The target is tRNA wybutosine-synthesizing protein 3 from Saccharomycetales yeasts, an enzyme that helps build a modified base in phenylalanine tRNA.

Target sequence: MARQNPFDQKKASILAEIQSLQPDLSPKGDVDVLCYPIMELINSHNDMVTTSSCSGRLSVFIEGTKSHNGLQKSGGKGEGGRWLYVTHDVNEVRGWLDKINPDTFTFAQEDFTHLIGDSVSGKRLALYKYEPFILHVKCRDFAVASKLYNTAMSCGFRESGIGSNNLVAIRINIRLDIPIGFLDETTNKITCCVFPHYIKFIDELTVSKFEENKKKMQVFYDRVESNMFETAGVNTSLD

The site is a patch of helices and adjoining loops, and the binder is a nanobody, numbered sequentially along its chain.

Starting sequence: QVQLQESGGGLVQAGGSLRLSCAASGNTSSIGVIGWYRQAPGKEREFVAAILRSGRTNYADSVKGRFTISRDNAKNTVYLQMNSLKPEDTAVYYCASGFLLYWGQGTQVTVSS

A model of the two together, with the target as the first chain:
């Protein structure tokens, strides 16, 4: 029995899984409408397959407890970490504060610095984050992986890399990571350390990040199309 | 909601030619890529060729130089011109789009030796 090509088997398995989950049933994989074009493009190439994607999002959450080796367990429920708001839709950025329980925040009226003590490192922070597009692509061999990596780098995806087994991470630094307060353990409410109008200001900055991210995704799409796919009508006679 | 319909399959002698068509209907404005795949009895479905809305293409090595994919966007139809056919090209040929979410029913191509 001839040895089957491991990449072809792996790609077939990955595509079958995507097909069986349907896009609207894969919330943790988060194939939203913004990722459809780039995933379709890459998956149509014989030597590439997408393994995971995120189009970009705003998240507001409370950190979990920092009780083990100083490591923070964010996003999880076991250590008290909690999401307050998450959206992939730029139109849902403005006004997010009005969409959550109004008892969630207490806006600091006075100097709260004495409540911090010697360090903020022990506080469970309320964090406001924008996270950009990220894509992972498995490639048939290193030549294809290198070509895709260089394509991403040429588009300003400077956090990109090639991992083991020719897995290419496509990553860009379009981020916000803004502490806006901390959890008051006695009331289980967030002491918000910024004025409400500052939240409106960072919401506008987040809208700008969403738009920058969308433009970079399109640039990446166009460059992958031109670099990885052949021009129509080019006849390359072999022998 | 996209429907794909293949046609043009049949029986042909080795060395001959066939032209397959894939007609797309429904919400076709969102489709950027249409591809051809084939499945021989007892084998897994394999990639043959793909064409982008822009007309750019990608081919499997086994068909490069013999098969040509083309696209008529006005008719929402993709063609696969298959020349210099070999018995190993015998398979059911499918067109697909949308992360392979939309597939046609397939058309049989049989190449006699």
């Amino acid at each position: 029995m001839a040895r089957q090509n491991p990449f072809d088997q792996k790609k077939a398995s990955i595509l079958a899984e995507i097909q069986s989950l349907q896009p609207d049933l894969s919330p943790k994989g988060d194939v939203d409408v913004l990722c459809y074009p780039i995933m379709e493009l890459i998956n149509s190439h014989n030597d590439m397959v997408t393994t995971s994607s995120c189009s970009g999002r705003l998240s507001v959450f409370i950190e979990g407890t920092k009780s083990h080796n100083g490591l923070q367990k964010s996003g999880g429920k076991g250590e008290g970490g909690r999401w307050l708001y998450v959206t992939h839709d730029v139109n849902e950025v403005r006004g997010w504060l009005d969409k959550i329980n109004p008892d969630t925040f207490t806006f600091a009226q006075e100097d709260f610095t004495h409540l911090i003590g010697d360090s903020v490192s022990g506080k469970r922070l309320a964090l406001y984050k924008y996270e950009p597009f990220i894509l992972h692509v498995k490639c048939r061999d290193f030549a294809v992986a290198s070509k895709l990596y260089n394509t991403a780098m040429s588009c300003g995806f400077r956090e990109s890399g090639i991992g083991s087994n020719n897995l290419v991470a496509i990553r860009i630094n379009i981020r916000l990571d803004i502490p806006i307060g901390f959890l008051d353990e006695t009331t289980n409410k967030i002491t918000c350390c910024v004025f409400p109008h500052y939240i409106k200001f960072i919401d506008e900055l987040t809208v700008s990040k969403f738009e920058e991210n969308k433009k970079k995704m399109q640039v990446f799409y166009d460059r992958v199309e031109s670099n990885m796919f052949e021009t129509a009508g080019v006849n390359t006679s072999l022998d | 909601q996209v429907q794909l319909q293949e046609s043009g399959g049949g029986l042909v002698q080795a060395g001959g030619s066939l032209r397959l068509s894939c007609a797309a209907s429904g919400n076709t404005s969102s489709i950027g890529v249409i591809g051809w795949y084939r499945q021989a009895p007892g084998k897994e479905r394999e990639f043959v060729a793909a064409i982008l809305r822009s007309g750019r293409t990608n081919y499997a090595d086994s068909v490069k130089g013999r098969f040509t994919i083309s696209r008529d966007n006005a008719k929402n139809t993709v063609y696969l011109q298959m020349n210099s056919l070999k018995p190993e090209d015998t398979a059911v040929y499918y067109c697909a789009s949308g992360f392979l979410l939309y597939w046609g029913q397939g058309t049989q191509v049989t190449v006699s030796s």

The binder's CDR1 lies against target Glu40 and Ser44, while CDR2 covers Leu41, His45, Asn46 and the stretch from Glu225 to Thr231. CDR3 reaches target Leu15, Ile18 and Gln19, as well as Glu40. All structures and binding effects described here are computed predictions, and none has been measured.

The first round makes L52M in CDR2 and scores far below the starting design. Leu52 nestles against target Leu41, Glu225 and Phe229, whereas the methionine variant cannot be placed with confidence. This largely hydrophobic spot may need leucine's branched shape more than a flexible chain of similar size.

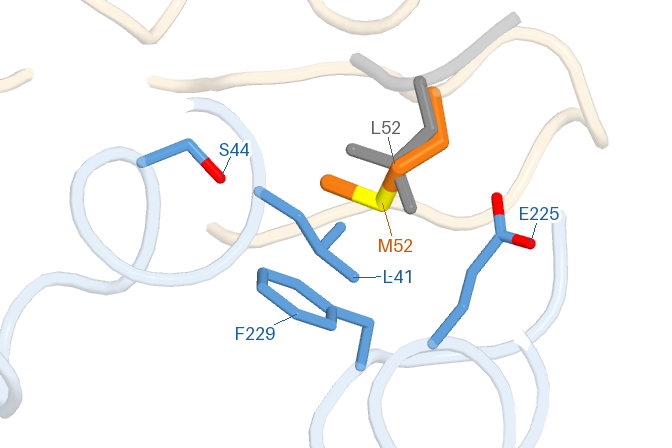
L52M, with the old side chain gray, the new one orange, and target Leu41, Ser44, Glu225 and Phe229 blue. Throughout, dashed lines are the polar contacts of just the one model drawn; the text goes by what most predictions agree on, which may be fewer bonds.

Round two pairs A50V in CDR2 with F99N in CDR3, and the modelled interaction gets stronger, so both are carried forward. Val50 rests on target Ser44, which alanine only grazed. Asn99 gives up phenylalanine's packing against target Ile18, Met39 and Glu40, keeping a faint touch on Glu40. The binder shifts, and its Gly98 loses a backbone hydrogen bond to that glutamate. Better filling at position 50 may help, but neither change is tested alone.

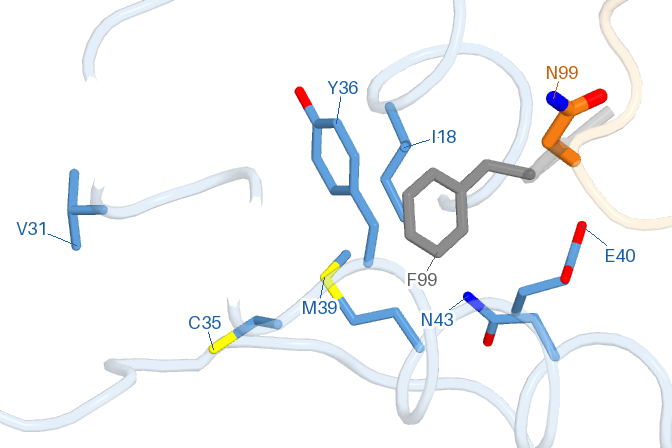
F99N among target residues including Ile18, Met39 and Glu40.

Combining S54T in CDR2 with L100G in CDR3 is predicted to be severely damaging. Thr54 keeps serine's hydrogen bond to target Glu225, but Gly100 loses the backbone bond to target Gln19 and only brushes that residue and Leu15. The binder shifts, gaining contacts elsewhere while its Asn58 leaves target His45. Glycine may loosen CDR3, though threonine could share the blame.

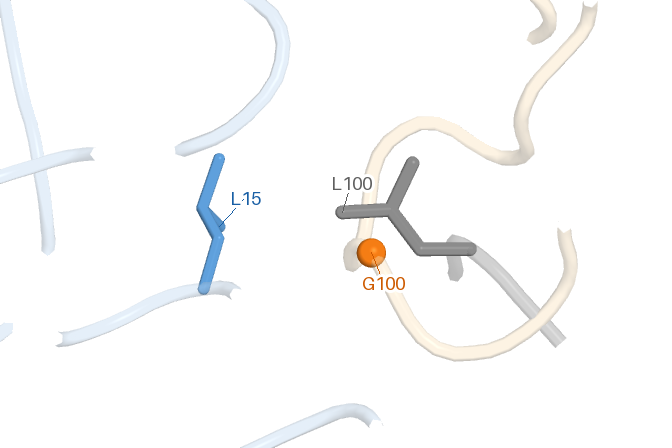
L100G beside target Leu15.

L100F alone scores above the running best and replaces it. Phe100 preserves leucine's backbone hydrogen bond to target Gln19 and adds packing against Leu15, Gln19 and Asn43. The broad ring probably covers this helical surface more fully.

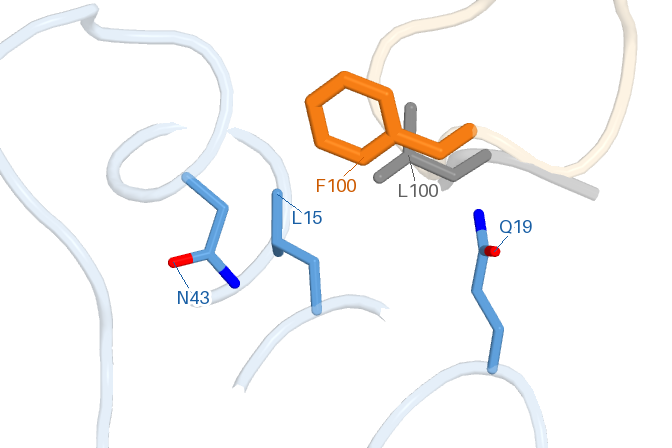
L100F with target Leu15, Gln19 and Asn43.

Round five makes R56K and Y59V in CDR2, a pair predicted to be tolerated without gain, so it is not kept. Arg56 lies along target Glu225, Ser226, Phe229 and Glu230, hydrogen bonding to the backbones of Ser226 and Phe229. Lysine retains the packing on Phe229 and Glu230 and bonds to target Thr231 instead, while Val59 drops tyrosine's marginal contact with Glu230. A shift brings binder Thr57 against target Ala232, so gains may offset losses.

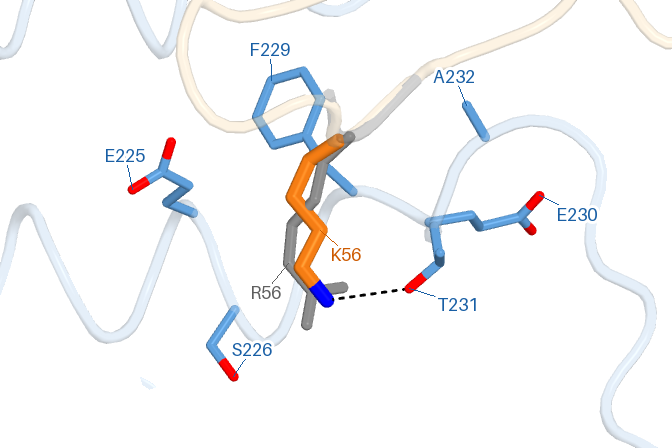
R56K near target Glu225, Ser226, Phe229, Glu230 and Thr231.

V33I in CDR1 is predicted to be advantageous and joins the running best. Valine rests only against target Glu40 at this stage, whereas isoleucine also reaches Leu41 and Ser44. Its extra carbon seems to fill a gap along the helix while preserving the branching close to the backbone.

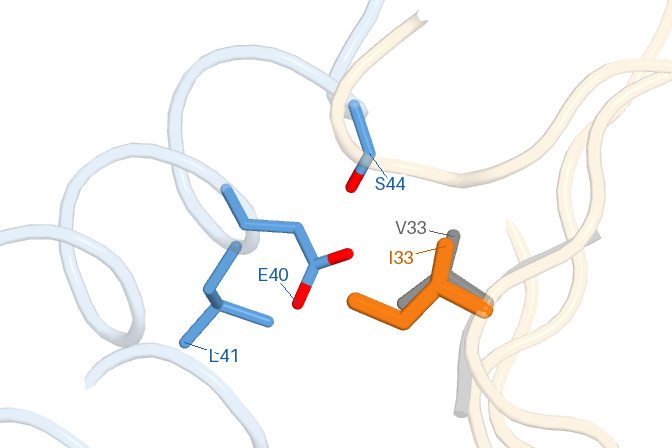
V33I facing target Glu40, Leu41 and Ser44.

With R56N, the modelled interaction is essentially unchanged, and arginine stays. Asparagine gives up much of arginine's contact but still meets target Glu230 and hydrogen bonds to the backbone of Glu225. A positive charge appears dispensable here, despite the neighbouring glutamates.

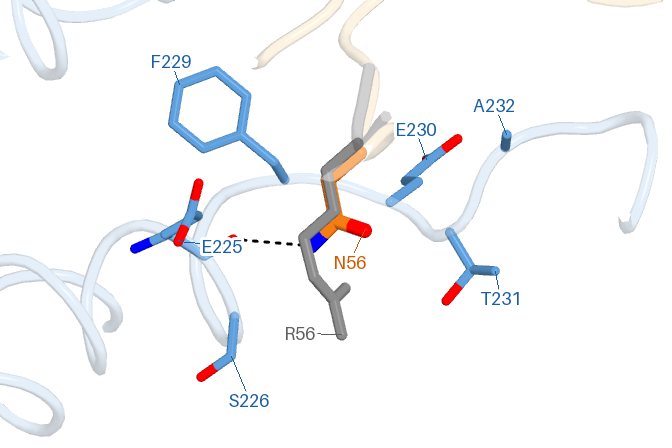
R56N alongside target Glu225, Ser226, Phe229 and Glu230.

Round eight, L101K in CDR3, scores about level with the running best and is set aside. Leucine only skims target Gln19 and Gln22, and lysine makes no lasting contact, so there is probably little to lose at this edge.

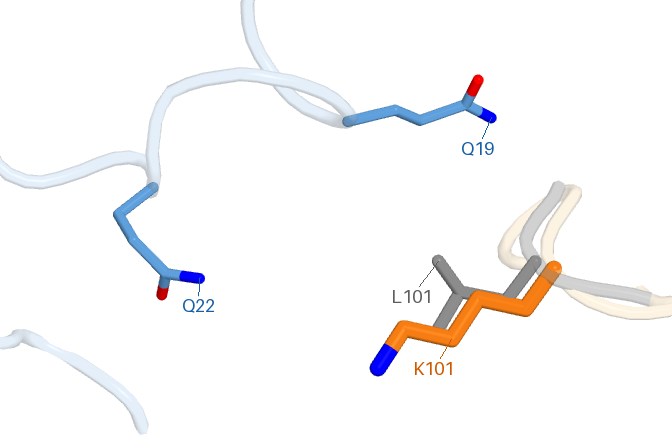
L101K with target Gln19 and Gln22.

I33L in CDR1 together with N58F in CDR2 scores far below the running best. Before the changes, Ile33 sits on target Glu40, Leu41 and Ser44, while Asn58 lies against target His45 and Phe229 and bonds to the backbone of Asn46. The variant has no reliable placement. Altered branching at 33 or a bulky ring at 58 could spoil the fit, but their effects cannot be separated.

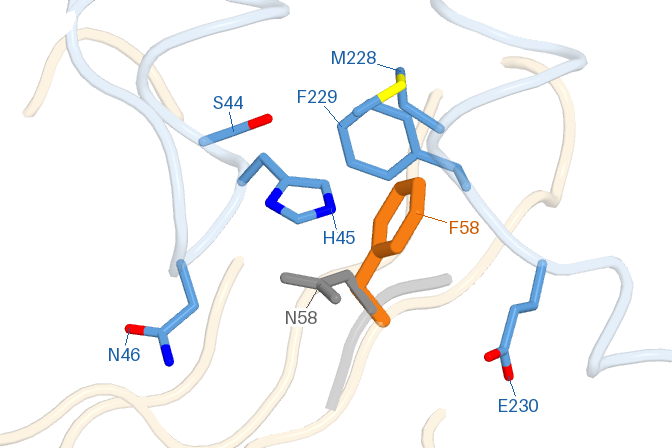
N58F laid onto the earlier design's pose, near target His45, Asn46 and Phe229.

When G98R is made in CDR3, the modelled interaction gets weaker. Arginine, like glycine, hardly reaches target Glu40, and the losses lie elsewhere. Binder Ile33 leaves target Leu41, and binder Phe100 loses both its packing on target Asn43 and its backbone bond to Gln19, which now bonds to binder Asn99. Glycine may allow the loop shape that seats Phe100.

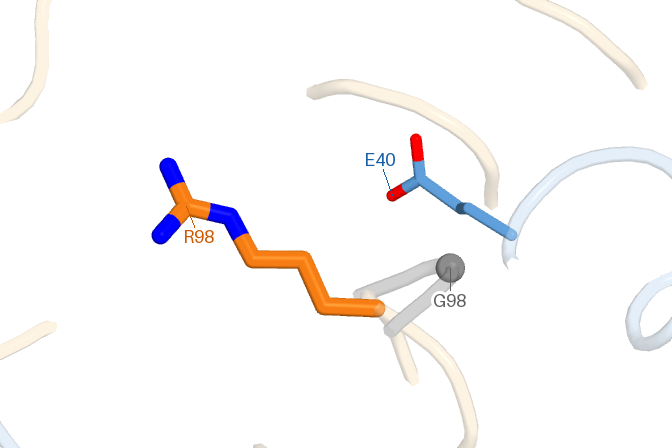
G98R next to target Glu40.

Round eleven, L52F, is predicted to be highly damaging. The ring still meets target Glu225 and Phe229 but trades Leu41 for Val234, and the nanobody adopts a different pose. Taken with the methionine result, this suggests that position 52 depends on shape as well as hydrophobicity.

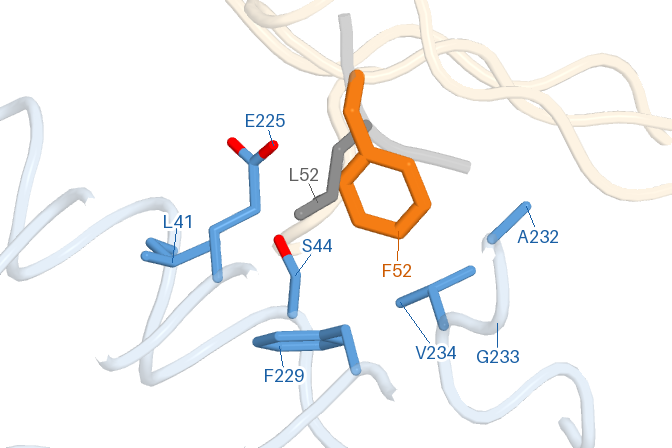
L52F among target Leu41, Glu225, Phe229 and Val234.

V50H scores far below the running best. Histidine lies against target Phe229 instead of valine's partner, Ser44, and the binder moves. CDR1 gains backbone bonds to target Glu40, but framework Phe47 parts from target Asn46, and binder Arg56 from target Ser226. The polar ring is probably too large for the space that alanine or valine occupies.

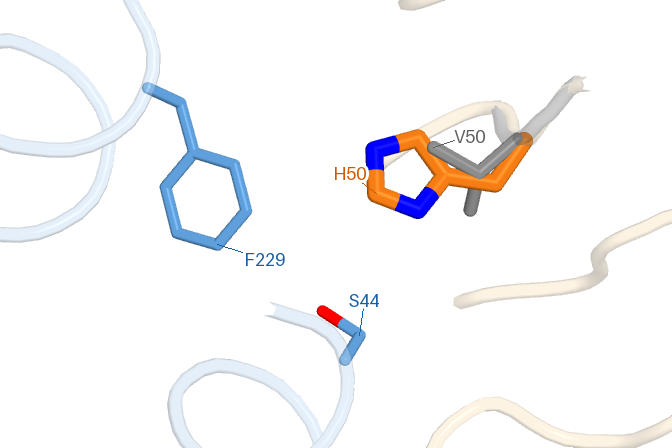
V50H with target Ser44 and Phe229, the old binder laid onto the new pose.

Y59N is predicted to be tolerated, with no advantage, and tyrosine remains. Tyr59 has no persistent target contact in the running best, and asparagine only grazes target Glu230, consistent with a peripheral position.

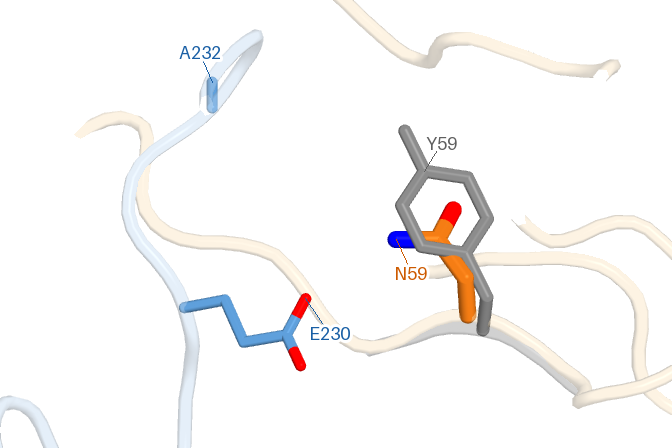
Y59N near target Glu230 and Ala232.

Round fourteen, R56H, leaves the modelled interaction about as strong as before and is not adopted. Histidine keeps the packing on target Glu225, Phe229 and Glu230 but lacks arginine's hydrogen bonds and its contact with Ser226. Binder Ile33 also slips off target Leu41. The contacts do not explain why these losses cost so little.

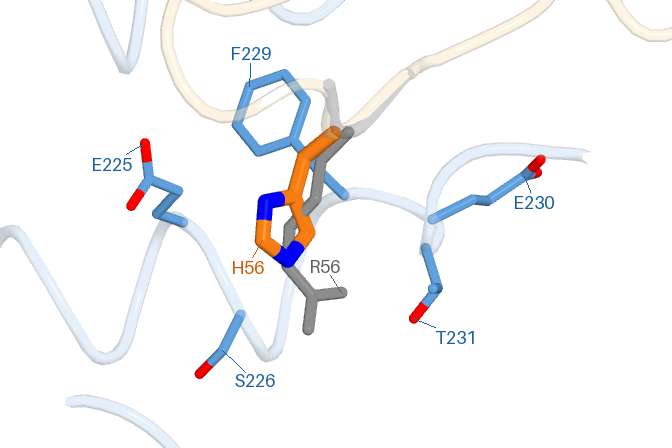
R56H beside target Glu225, Ser226, Phe229 and Glu230.

I33K is predicted to be severely damaging. Isoleucine's fit against target Glu40, Leu41 and Ser44 gives way to a complex too uncertain to interpret. Although Glu40 offers an opposite charge, burying a long, charged side chain beside Leu41 probably costs more than a salt bridge could repay.

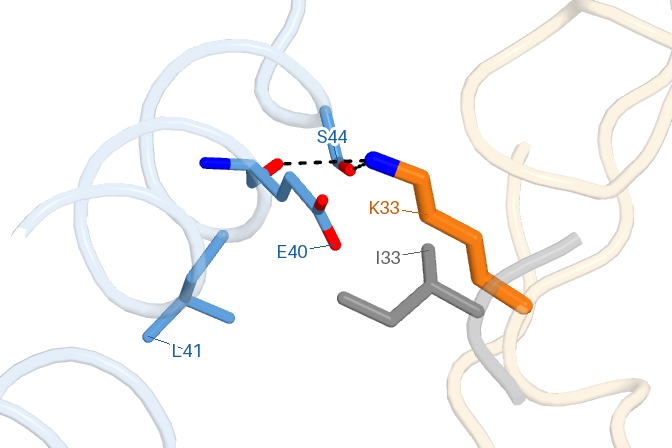
I33K with target Glu40, Leu41 and Ser44.

R56K combined with N58L scores about the same as the running best, which stands. Lys56 keeps arginine's packing partners, and Leu58 still lies against target His45 and Phe229, but both positions lose their hydrogen bonds. The pose shifts, taking binder Val50 off target Ser44. The bond to target Asn46 thus seems dispensable, perhaps because leucine's hydrophobic contact compensates.

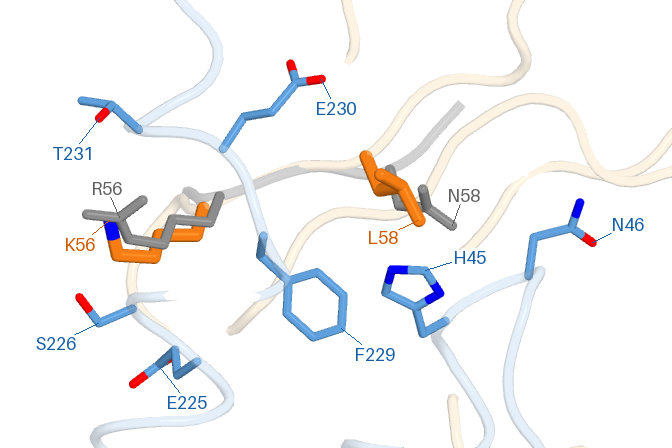
R56K and N58L among target His45, Asn46, Glu225, Phe229 and Glu230.

Round seventeen makes N58V and Y59M, and the modelled interaction gets weaker. Val58 stays against target His45 and Phe229 without the bond to Asn46, Met59 is as detached as tyrosine was, and the binder shifts. Since the leucine variant loses the same bond harmlessly, valine's shorter shape is a plausible cause, though methionine cannot be excluded.

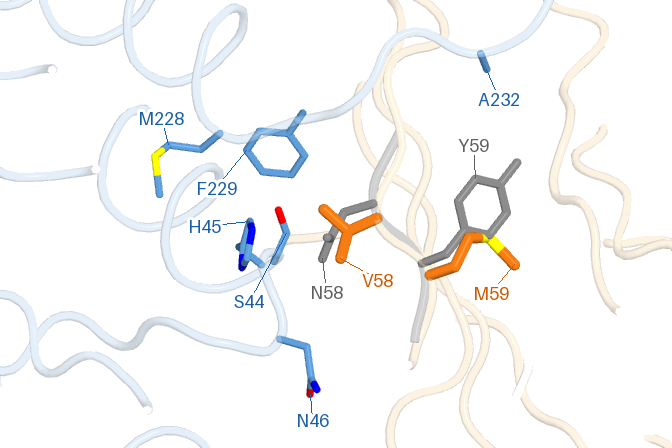
N58V and Y59M near target His45, Asn46, Phe229 and Ala232.

The overall best design carries V33I, A50V, F99N and L100F. It scores far above the start, and its interface is predicted with confidence.

Final sequence: QVQLQESGGGLVQAGGSLRLSCAASGNTSSIGIIGWYRQAPGKEREFVAVILRSGRTNYADSVKGRFTISRDNAKNTVYLQMNSLKPEDTAVYYCASGNFLYWGQGTQVTVSS

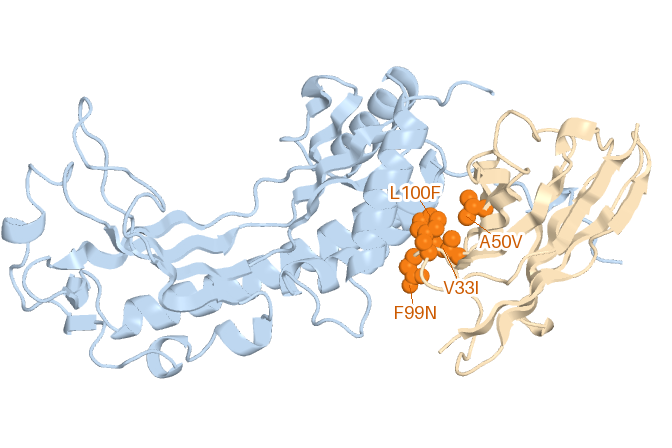
The whole final complex, with the target pale blue, the binder pale orange and the side chains that differ from the start as orange spheres.

The predictions favor closely fitted aliphatic side chains over the target helix bearing Glu40, Leu41 and Ser44: isoleucine at binder position 33, leucine at 52 and a compact residue such as valine at 50. Val50 earns its place only jointly with Asn99, whose backbone bonds to target Glu40 in the final model. In CDR3, they favor phenylalanine at 100, against target Leu15 and Asn43 with its backbone bonded to Gln19, and glycine at 98.

Around this core, binder Ser54 and Thr57 hydrogen bond to target Glu225 and Glu230 respectively, and framework Glu44 and Phe47 rest on target Gln4 and Asn46. Position 58 suits asparagine, or leucine when paired with Lys56. Positions 56, 59 and 101 accept several polar replacements but show no gain from them. The predictions argue against lysine at 33, histidine at 50, methionine or phenylalanine at 52, and arginine at 98. On the less certain evidence of paired changes, they also disfavor S54T with L100G, I33L with N58F, and N58V with Y59M.